# Following a minibinder through mutation against an N-acetyltransferase

The starting design was a 66-residue minibinder with three helices, modelled against an N-acetyltransferase from Betaproteobacteria. All structures and outcomes here are computed predictions, plausible but unverified by measurement.

Starting binder: MEMKDLRTMKDVEKLGERIARETPDDAAMLELVAYLKRLERSPDPKRRRLGRRGPIYLMAKYDLDV

Target: MDVDLRPQTLEAELESLYRQLQIPGGKLHGLPAMPTDFPGLVLRLREADGELYVYVEDRLRRRLAGYTVFNRLVEVGKAHDPLVRAPHSRYGAEYQRQGIASAVYEWALAAGWCLVSGARQSVGAHALWRSLARRHVLGYVSVRGKRLAWLGSEVAPRAQDDLQTRMVLLGRGWDLARFIAVAPPREAAA

Predicted complex (target, then binder):
């Protein structure tokens, strides 16, 4: 008998995850909690397969506000894999535009990771990354040949549509010179 | 490459890039995500890991609403 895994609503997903956090024996039960500056919100942390799952629990409303996963990039090799993560976020509508996702990204950047965007971004995701650029070095990289290559602090609009072009945000302990040393620009085509 | 041939995250990357190039909507990509999620029940630990990592990777890369 195959279980139907067709997409479910965000609300149903968040409810299922919350139950797993709360129920003894649940997959997510007992995760370490960290405080936030948001009233009633705590982060619940899970590491698995080299990825970091950050669940935002609302203890006042007794539900999950949302989550961010800091995913490994398949497109890079061992030299880059420890340095970068690609975040993916899902937040309930009433928790959006409150700075929650931004605070989670800031937490990861403060831990020393560089963050690399997806190949496609919603308008909201793009705005979040531009907002973080006010406090962090933002630029563009290509992901080709199993490595990252610095493209510049800005790129032409056509380059932004390329699925291999990504934004990058540099975390604590990184400056541009250090990043370029590990992700040097590609030479002009021969 | 067909979904049944997927063995590694590099395979998932290759199939995902082909789908993204060839289809303008998310239907085929969501079908791939659904397939990978079913692998979480596999008796093979490697296939279970593929089922955990694959969907997250694709959702992040292609900004999917699942």
């Amino acid at each position: 008998m195959d279980v139907d895994l067709r997409p479910q609503t965000l609300e149903a997903e968040l409810e299922s995850l919350y139950r797993q956090l709360q129920i003894p024996g649940g997959k997510l039960h007992g995760l370490p909690a960290m405080p936030t500056d948001f009233p009633g919100l705590v982060l619940r942390l899970r590491e698995a397969d080299g990825e970091l799952y950050v669940y935002v629990e609302d203890r006042l409303r007794r539900r999950l506000a949302g989550y961010t996963v800091f995913n490994r990039l398949v497109e890079v090799g061992k030299a880059h894999d420890p340095l970068v993560r690609a975040p993916h976020s899902r937040y309930g509508a009433e928790y959006q535009r409150q700075g929650i996702a931004s605070a989670v990204y800031e937490w990861a950047l403060a831990a020393g990771w560089c963050l690399v965007s997806g190949a496609r971004q919603s308008v909201g995701a793009h705005a979040l990354w531009r907002s973080l650029a006010r406090r962090h070095v933002l630029g563009y990289v290509s992901v080709r040949g199993k490595r990252l290559a610095w493209l510049g602090s800005e790129v032409a609009p056509r380059a932004q549509d390329d699925l291999q072009t990504r934004m990058v945000l540099l975390g604590r302990g990184w400056d541009l010179a250090r990043f370029i040393a590990v992700a040097p620009p590609r030479e002009a085509a021969a | 490459m067909e979904m049944k041939d997927l063995r590694t995250m590099k395979d998932v990357e290759k199939l995902g890039e082909r789908i993204a190039r060839e289809t303008p909507d998310d239907a085929a990509m969501l079908e791939l995500v659904a397939y990978l999620k079913r692998l979480e029940r596999s008796p093979d630990p490697k296939r279970r890991r593929l089922g955990r990592r694959g969907p997250i990777y694709l959702m992040a890369k292609y900004d999917l609403d699942v």

Helix 3 supplied most of the interface. Its R49 and R52 formed salt bridges with target D49, and its R53 with target E51. Further along, binder I56 lay against target Y53, V69 and N71, binder Y57 against target V74 and E75, and binder A60 against target H88. Binder K61, Y62 and D63 met the target loop running from A119 to S122. From helix 1, M9 and E13 reached target V74.

## Round 1: A60T

Computationally, the binder carrying A60T bound unfavorably compared with the reference, meaning the best design so far, here the starting one. Binder A60 had rested on target H88, and the variant had no reliable placement. Threonine is larger and branches near the backbone, which may have been awkward in these surroundings. The mutation was dropped.

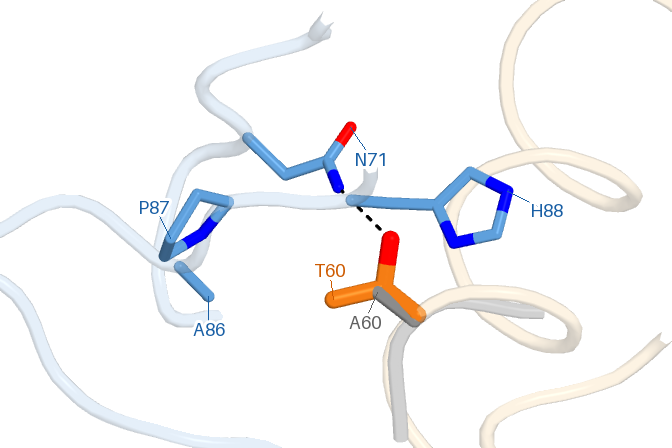
A60T beside target N71, A86, P87 and H88, with the old side chain gray, the new one orange and target residues blue. Here and below, any dashes link polar atoms that lie close in one sampled model; the text goes by what most predictions agree on, which may be fewer bonds.

## Round 2: E13R, A34V, Y62E, D63E

The variant with E13R, A34V, Y62E and D63E was predicted to bind the target worse and was discarded. Binder E13 had touched target V74 and E75, binder Y62 target R120, and binder D63 target Q121 and S122. A34, in helix 2, had no lasting contact. The new pose was uncertain, so no single mutation could be blamed.

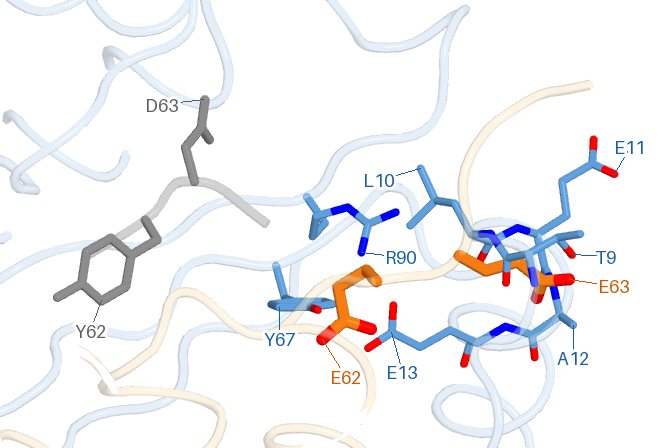
D63E and Y62E, overlaid on the reference pose, with target T9 to E13, Y67 and R90.

## Round 3: A60I

A60I was likely very detrimental to binding relative to the reference, which stayed in place. No dependable pose emerged. Isoleucine's bulky, branched hydrocarbon may have been hard to accommodate where alanine had met target H88.

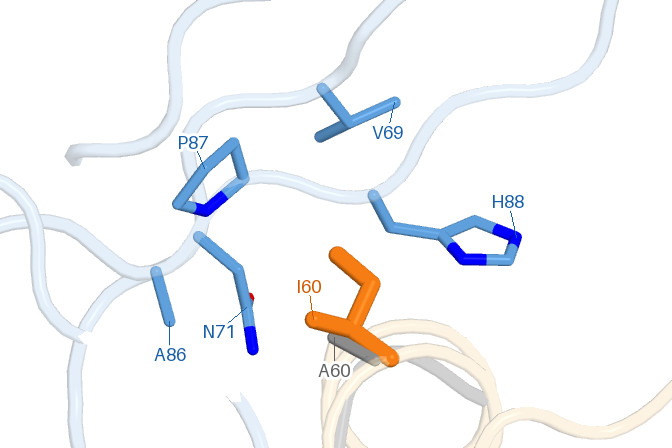
A60I, overlaid on the reference pose, near target V69, N71, A86 and H88.

## Round 4: R49E, R52K, D63W, L64N

Computationally, the binder carrying R49E, R52K, D63W and L64N bound less favorably than the reference and was not kept. Its placement was unresolved. R49E put an acid where arginine had paired with target D49, and D63W replaced a loop residue that hydrogen-bonded to the backbone of target S122. Either could have hurt. R52K preserved its charge, and binder L64 had lacked a steady partner.

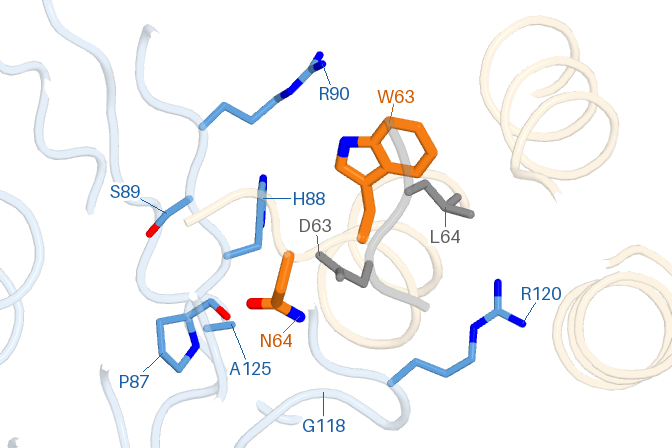
D63W and L64N with target H88, R90, G118 and R120.

## Round 5: K37R, Y57E

The K37R and Y57E variant was predicted to bind worse and was set aside. K37, in helix 2, had no persistent contact, whereas binder Y57 had covered target V74 and hydrogen-bonded to target E75. Trading that ring for an acid plausibly cost packing and added repulsion, though there was no trustworthy pose to confirm it.

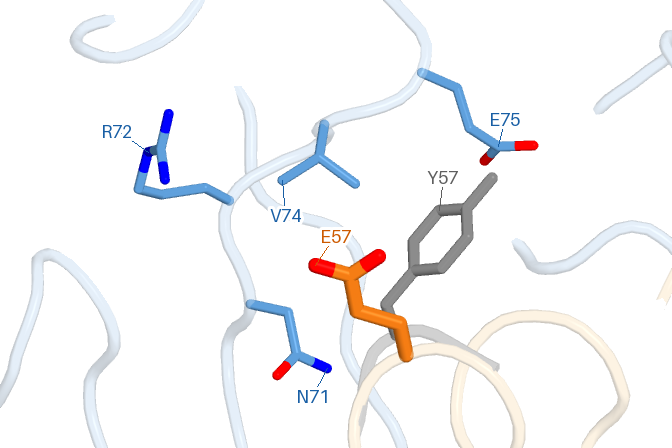
Y57E beside target N71, R72, V74 and E75.

## Round 6: K61L

K61L was likely neutral for binding, and the reference stayed. Binder K61 had formed a salt bridge with target E75 while sitting near the positive target R166. Leucine lost both interactions, nestled against target G118 and A119, and kept the backbone hydrogen bonds to target A119 and R120. Elsewhere, binder I56 left target N71 and binder M59 left target H88. New packing and relief from repulsion may have offset the losses.

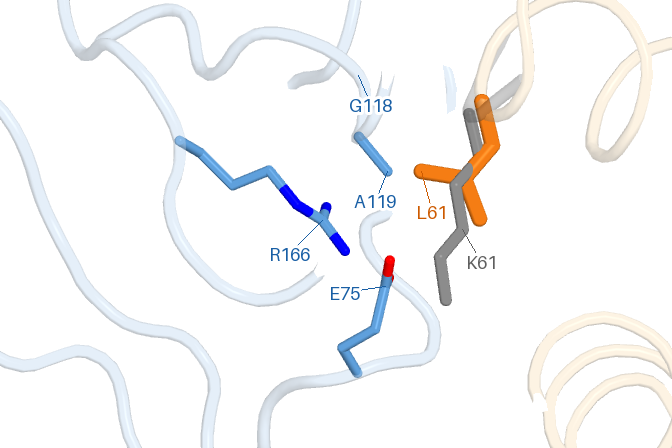
K61L among target E75, G118, A119 and R166.

## Round 7: R52Q

In the model, the binder carrying R52Q bound unfavorably compared with the reference and was rejected. Binder R52 had paired with target D49, and the variant could not be placed with confidence. Neutral glutamine cannot form a salt bridge, suggesting that this position benefited from charge pairing.

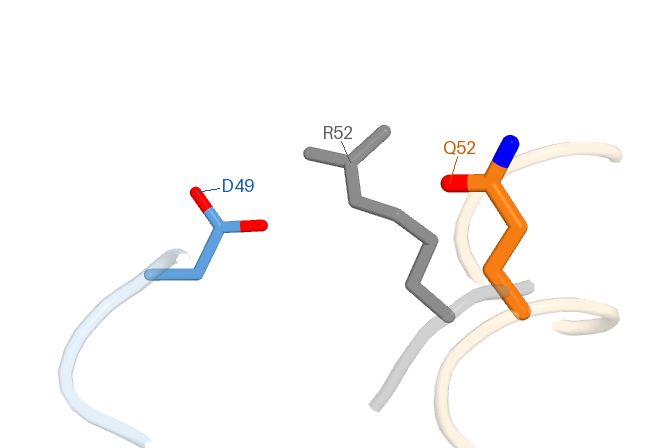
R52Q beside target D49.

## Round 8: K37L, R49K, R53N, D63Q

The variant with K37L, R49K, R53N and D63Q was predicted to bind far worse and was dropped. R53N removed the charge that paired with target E51, R49K altered a partner of target D49, and D63Q changed the residue bonded to target S122. Without a clear pose, these possible costs could not be separated.

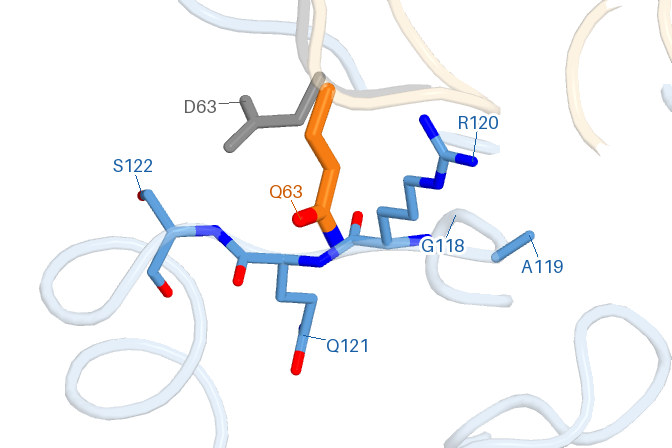
D63Q, overlaid on the reference pose, along target G118 to S122.

## Round 9: K10D, A20W, R49N, R53Y

Together, K10D, A20W, R49N and R53Y were likely very detrimental to binding, and none was kept. In helix 1, K10 had sat near target K146, and the A20 backbone had bonded to target R120. The variant's pose was indeterminate, but removing the arginines that paired with target D49 and E51 offered a plausible explanation.

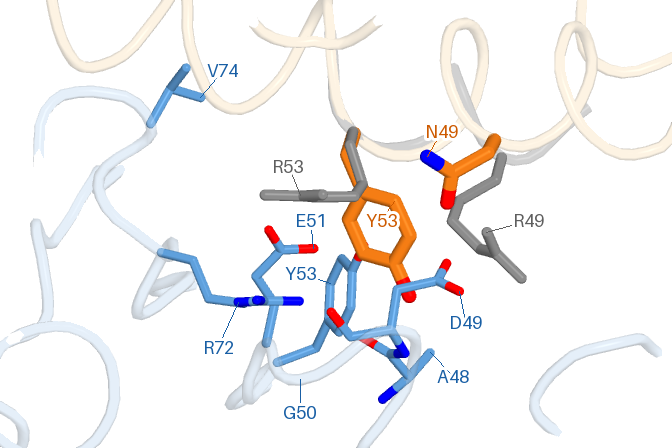
R53Y and R49N, overlaid on the reference pose, near target D49, E51, Y53 and R72.

## Round 10: A34G, K37Y, A60V, L64Y

Computationally, the binder carrying A34G, K37Y, A60V and L64Y bound much less favorably than the reference and was discarded. Of these binder positions, only 60 had a steady contact, with target H88. Valine may have fitted poorly there, or glycine may have loosened helix 2. No reliable pose distinguished these ideas.

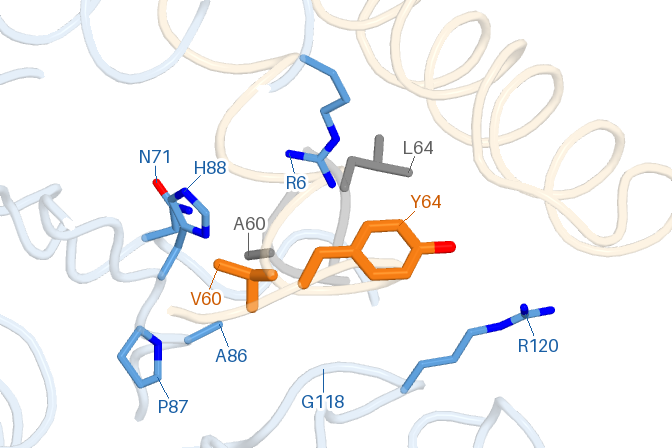
A60V and L64Y with target N71, A86, H88 and R120.

## Round 11: K37Y, R49Y, R52H, Y57P

The variant with K37Y, R49Y, R52H and Y57P was predicted to bind far worse, leaving the reference unchanged. It lacked the arginines facing target D49 and the ring over target V74 and E75, and it found no convincing pose. Proline, which has no backbone amide hydrogen to donate, may also have distorted helix 3.

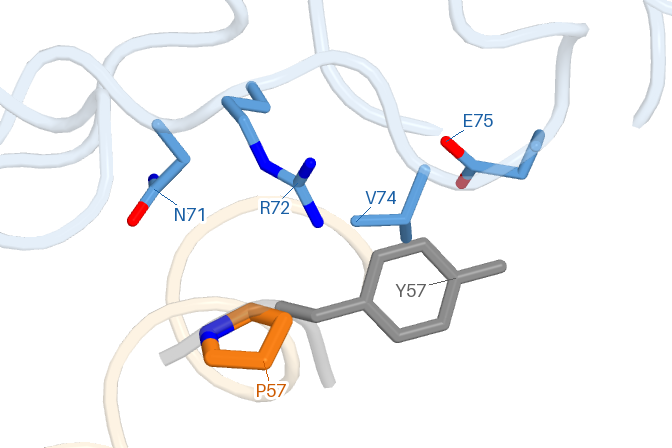
Y57P beside target N71, R72, V74 and E75.

## Round 12: K10E, I56L

K10E with I56L was likely beneficial for binding, and this variant became the reference. Binder K10 had faced the like charge of target K146, and glutamate turned that encounter into a salt bridge. Binder L56 retained isoleucine's packing against target Y53 and V69, but not N71. The charge reversal was an appealing explanation, although neither mutation was tested alone.

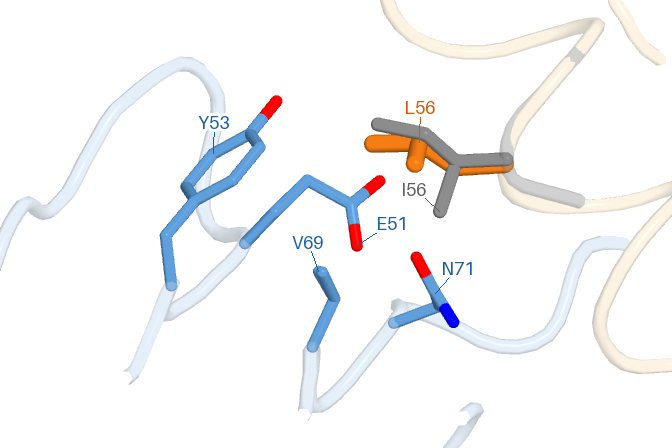
I56L among target E51, Y53, V69 and N71.

## Round 13: M9F, L56W

Computationally, the binder carrying M9F and L56W bound unfavorably compared with the new reference and was not retained. Binder F9 still touched target V74, while binder W56 extended beyond target Y53 and V69 to Y67 and H88. However, binder E10 lost its salt bridge to target K146. The larger rings may have shifted the binder, so broader contact need not mean better fit.

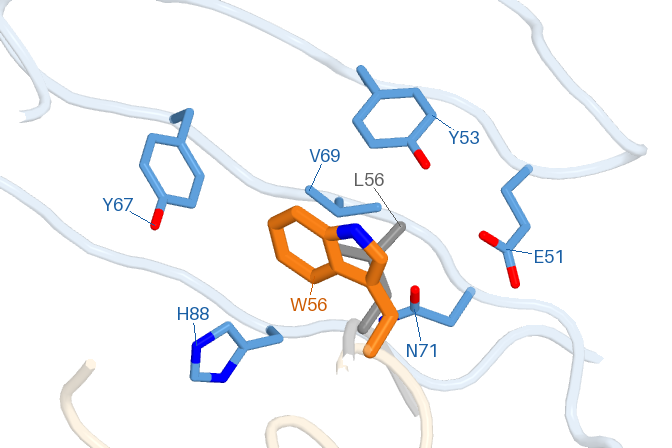
L56W with target Y53, Y67, V69 and H88.

## Round 14: E13W

The E13W variant was predicted to bind better and became the reference. Binder E13 had touched target V74 while holding a negative charge near target E75. Tryptophan lay across target V74, E75 and K146, and binder R49 regained its salt bridge with target D49. The benefit probably came from replacing a repelled charge with a broad ring, which can pack against the hydrocarbon parts of even charged side chains.

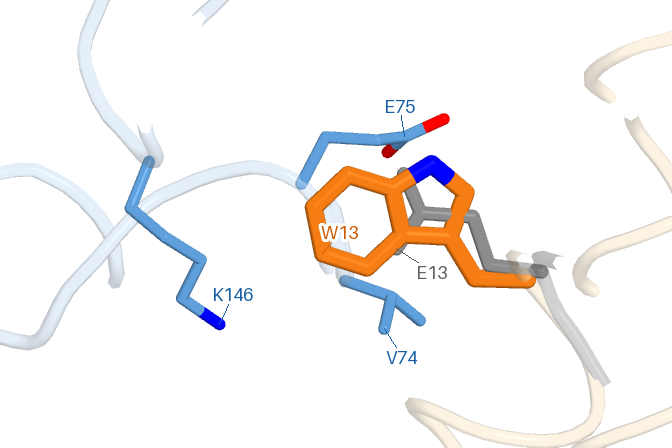
E13W beside target V74, E75 and K146.

## Round 15: M9I, L30K, R52E, A60T

The combination of M9I, L30K, R52E and A60T was likely beneficial for binding, and all were carried forward. Binder I9 kept the contact with target V74, and position 30, in helix 2, still had no steady partner. Binder E52 exchanged arginine's pairing with target D49 for salt bridges to target K27 and R46, and leaned on target Y53. Binder T60 stayed against target H88, adding contact with target A86 and a hydrogen bond to target N71.

Binder R49 also gained bonds to target E51 and the A48 backbone, though it approached the positive target R46. Binder R53 lost some packing, and binder V66 lost its bond to target R90.

A60T alone had fared worse in round 1, so its effect may depend on its neighbors, or the other mutations may have outweighed its cost.

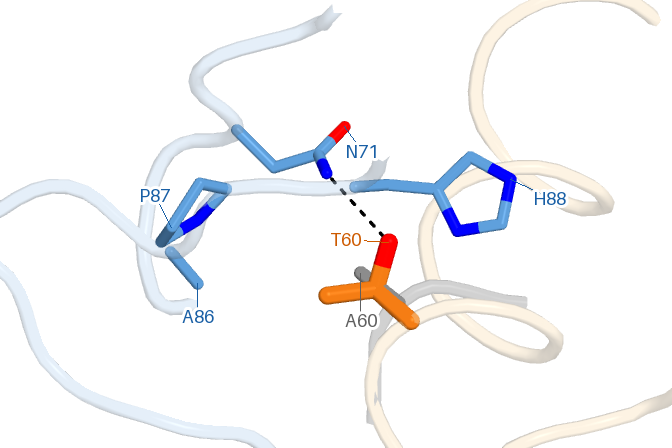
A60T among target N71, A86, P87 and H88.

## Round 16: D26E, K61Y

In the model, the binder carrying D26E and K61Y bound much less favorably than the reference and was rejected. D26, in helix 2, had formed a salt bridge with target R120, which the longer glutamate did not sustain. Binder Y61 kept the backbone bonds and pressed against target E75 and R166, but held E75 by a hydrogen bond in place of a salt bridge. Binder W13 also lost touch with target K146. Lost charge pairing and the ring's bulk may both have contributed.

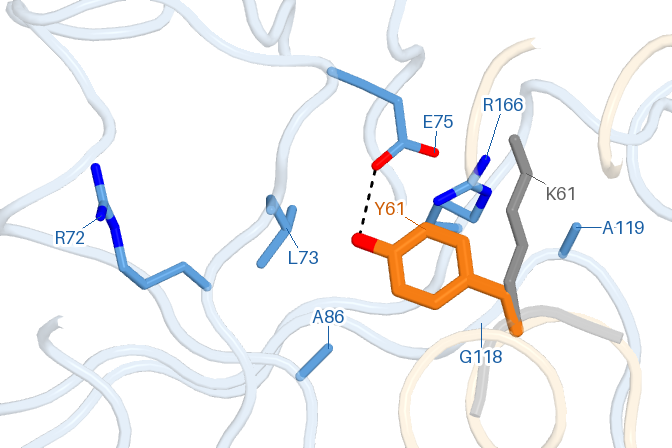
K61Y with target E75, G118, A119 and R166.

## Round 17: L50I, K61Q

The L50I and K61Q variant was predicted to bind far worse and was dropped. Binder Q61 kept the backbone bonds and hydrogen-bonded to target A119 and R166, but gave up the salt bridge with target E75. Binder position 50 had no steady contact before or after, yet its neighbor R49 lost its bond to target A48 and its packing against target D49. Binder E10, meanwhile, paired with target K146 again. Since K61L had tolerated losing the E75 bridge, the contacts did not fully explain so large a decline.

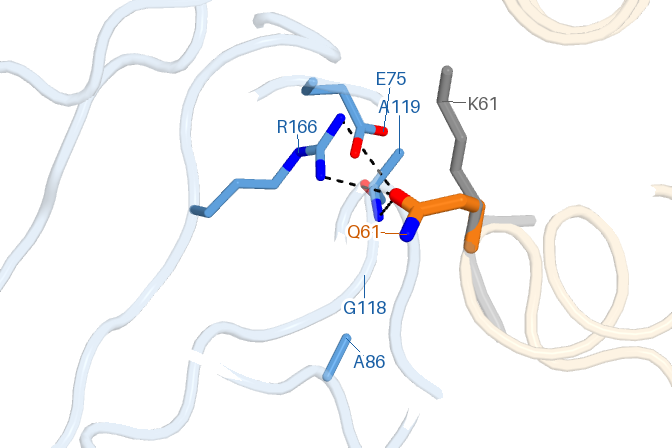
K61Q with target E75, G118, A119 and R166.

## The final design and what the target favors

The best design came from round 15 and carried M9I, K10E, E13W, L30K, R52E, I56L and A60T. It was predicted to bind far better than the start, with a confidently modelled interface.

Final binder: MEMKDLRTIEDVWKLGERIARETPDDAAMKELVAYLKRLERSPDPKRRRLGERGPLYLMTKYDLDV

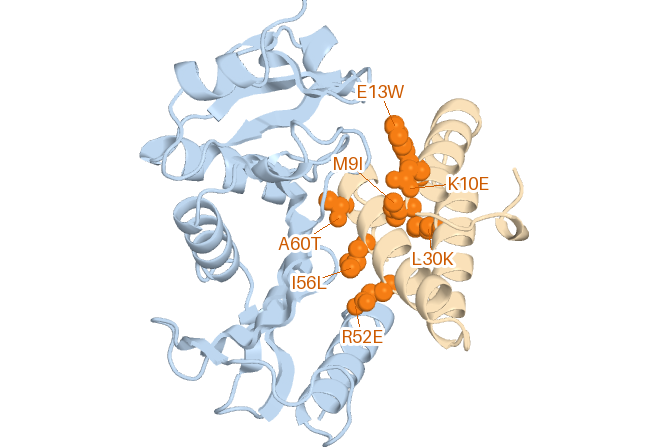
The final complex, with the target pale blue, the binder pale orange and side chains that differ from the start as orange spheres.

The predictions favored an interface carried by helix 3, with charges matched to their local partners: arginines at binder 49 and 53 for target D49 and E51, and a charged residue at 52, in the end glutamate for target K27 and R46. They also favored leucine at binder 56 against target Y53 and V69, and tyrosine at 57 against target V74 and E75. Binder 60 suited a small residue, with threonine succeeding only in combination. Binder 61 held target A119 and R120 through its backbone and accepted lysine or, in the starting design, leucine.

Outside that helix, the clearest predicted gain was tryptophan at binder 13, beside an aliphatic residue at 9. Glutamate at binder 10 avoided a like charge near target K146, although its salt bridge was absent from the final model. Aspartates at binder 26 and 63 engaged the target loop from R120 to S122.

The predictions argued against glutamine at binder 52, isoleucine at 60 and an acid at 13. Less certainly, because these mutations came in groups, they disfavored replacing binder R49, R53, Y57, D26 or D63, adding large rings at 9 and 56, and putting tyrosine or glutamine at 61.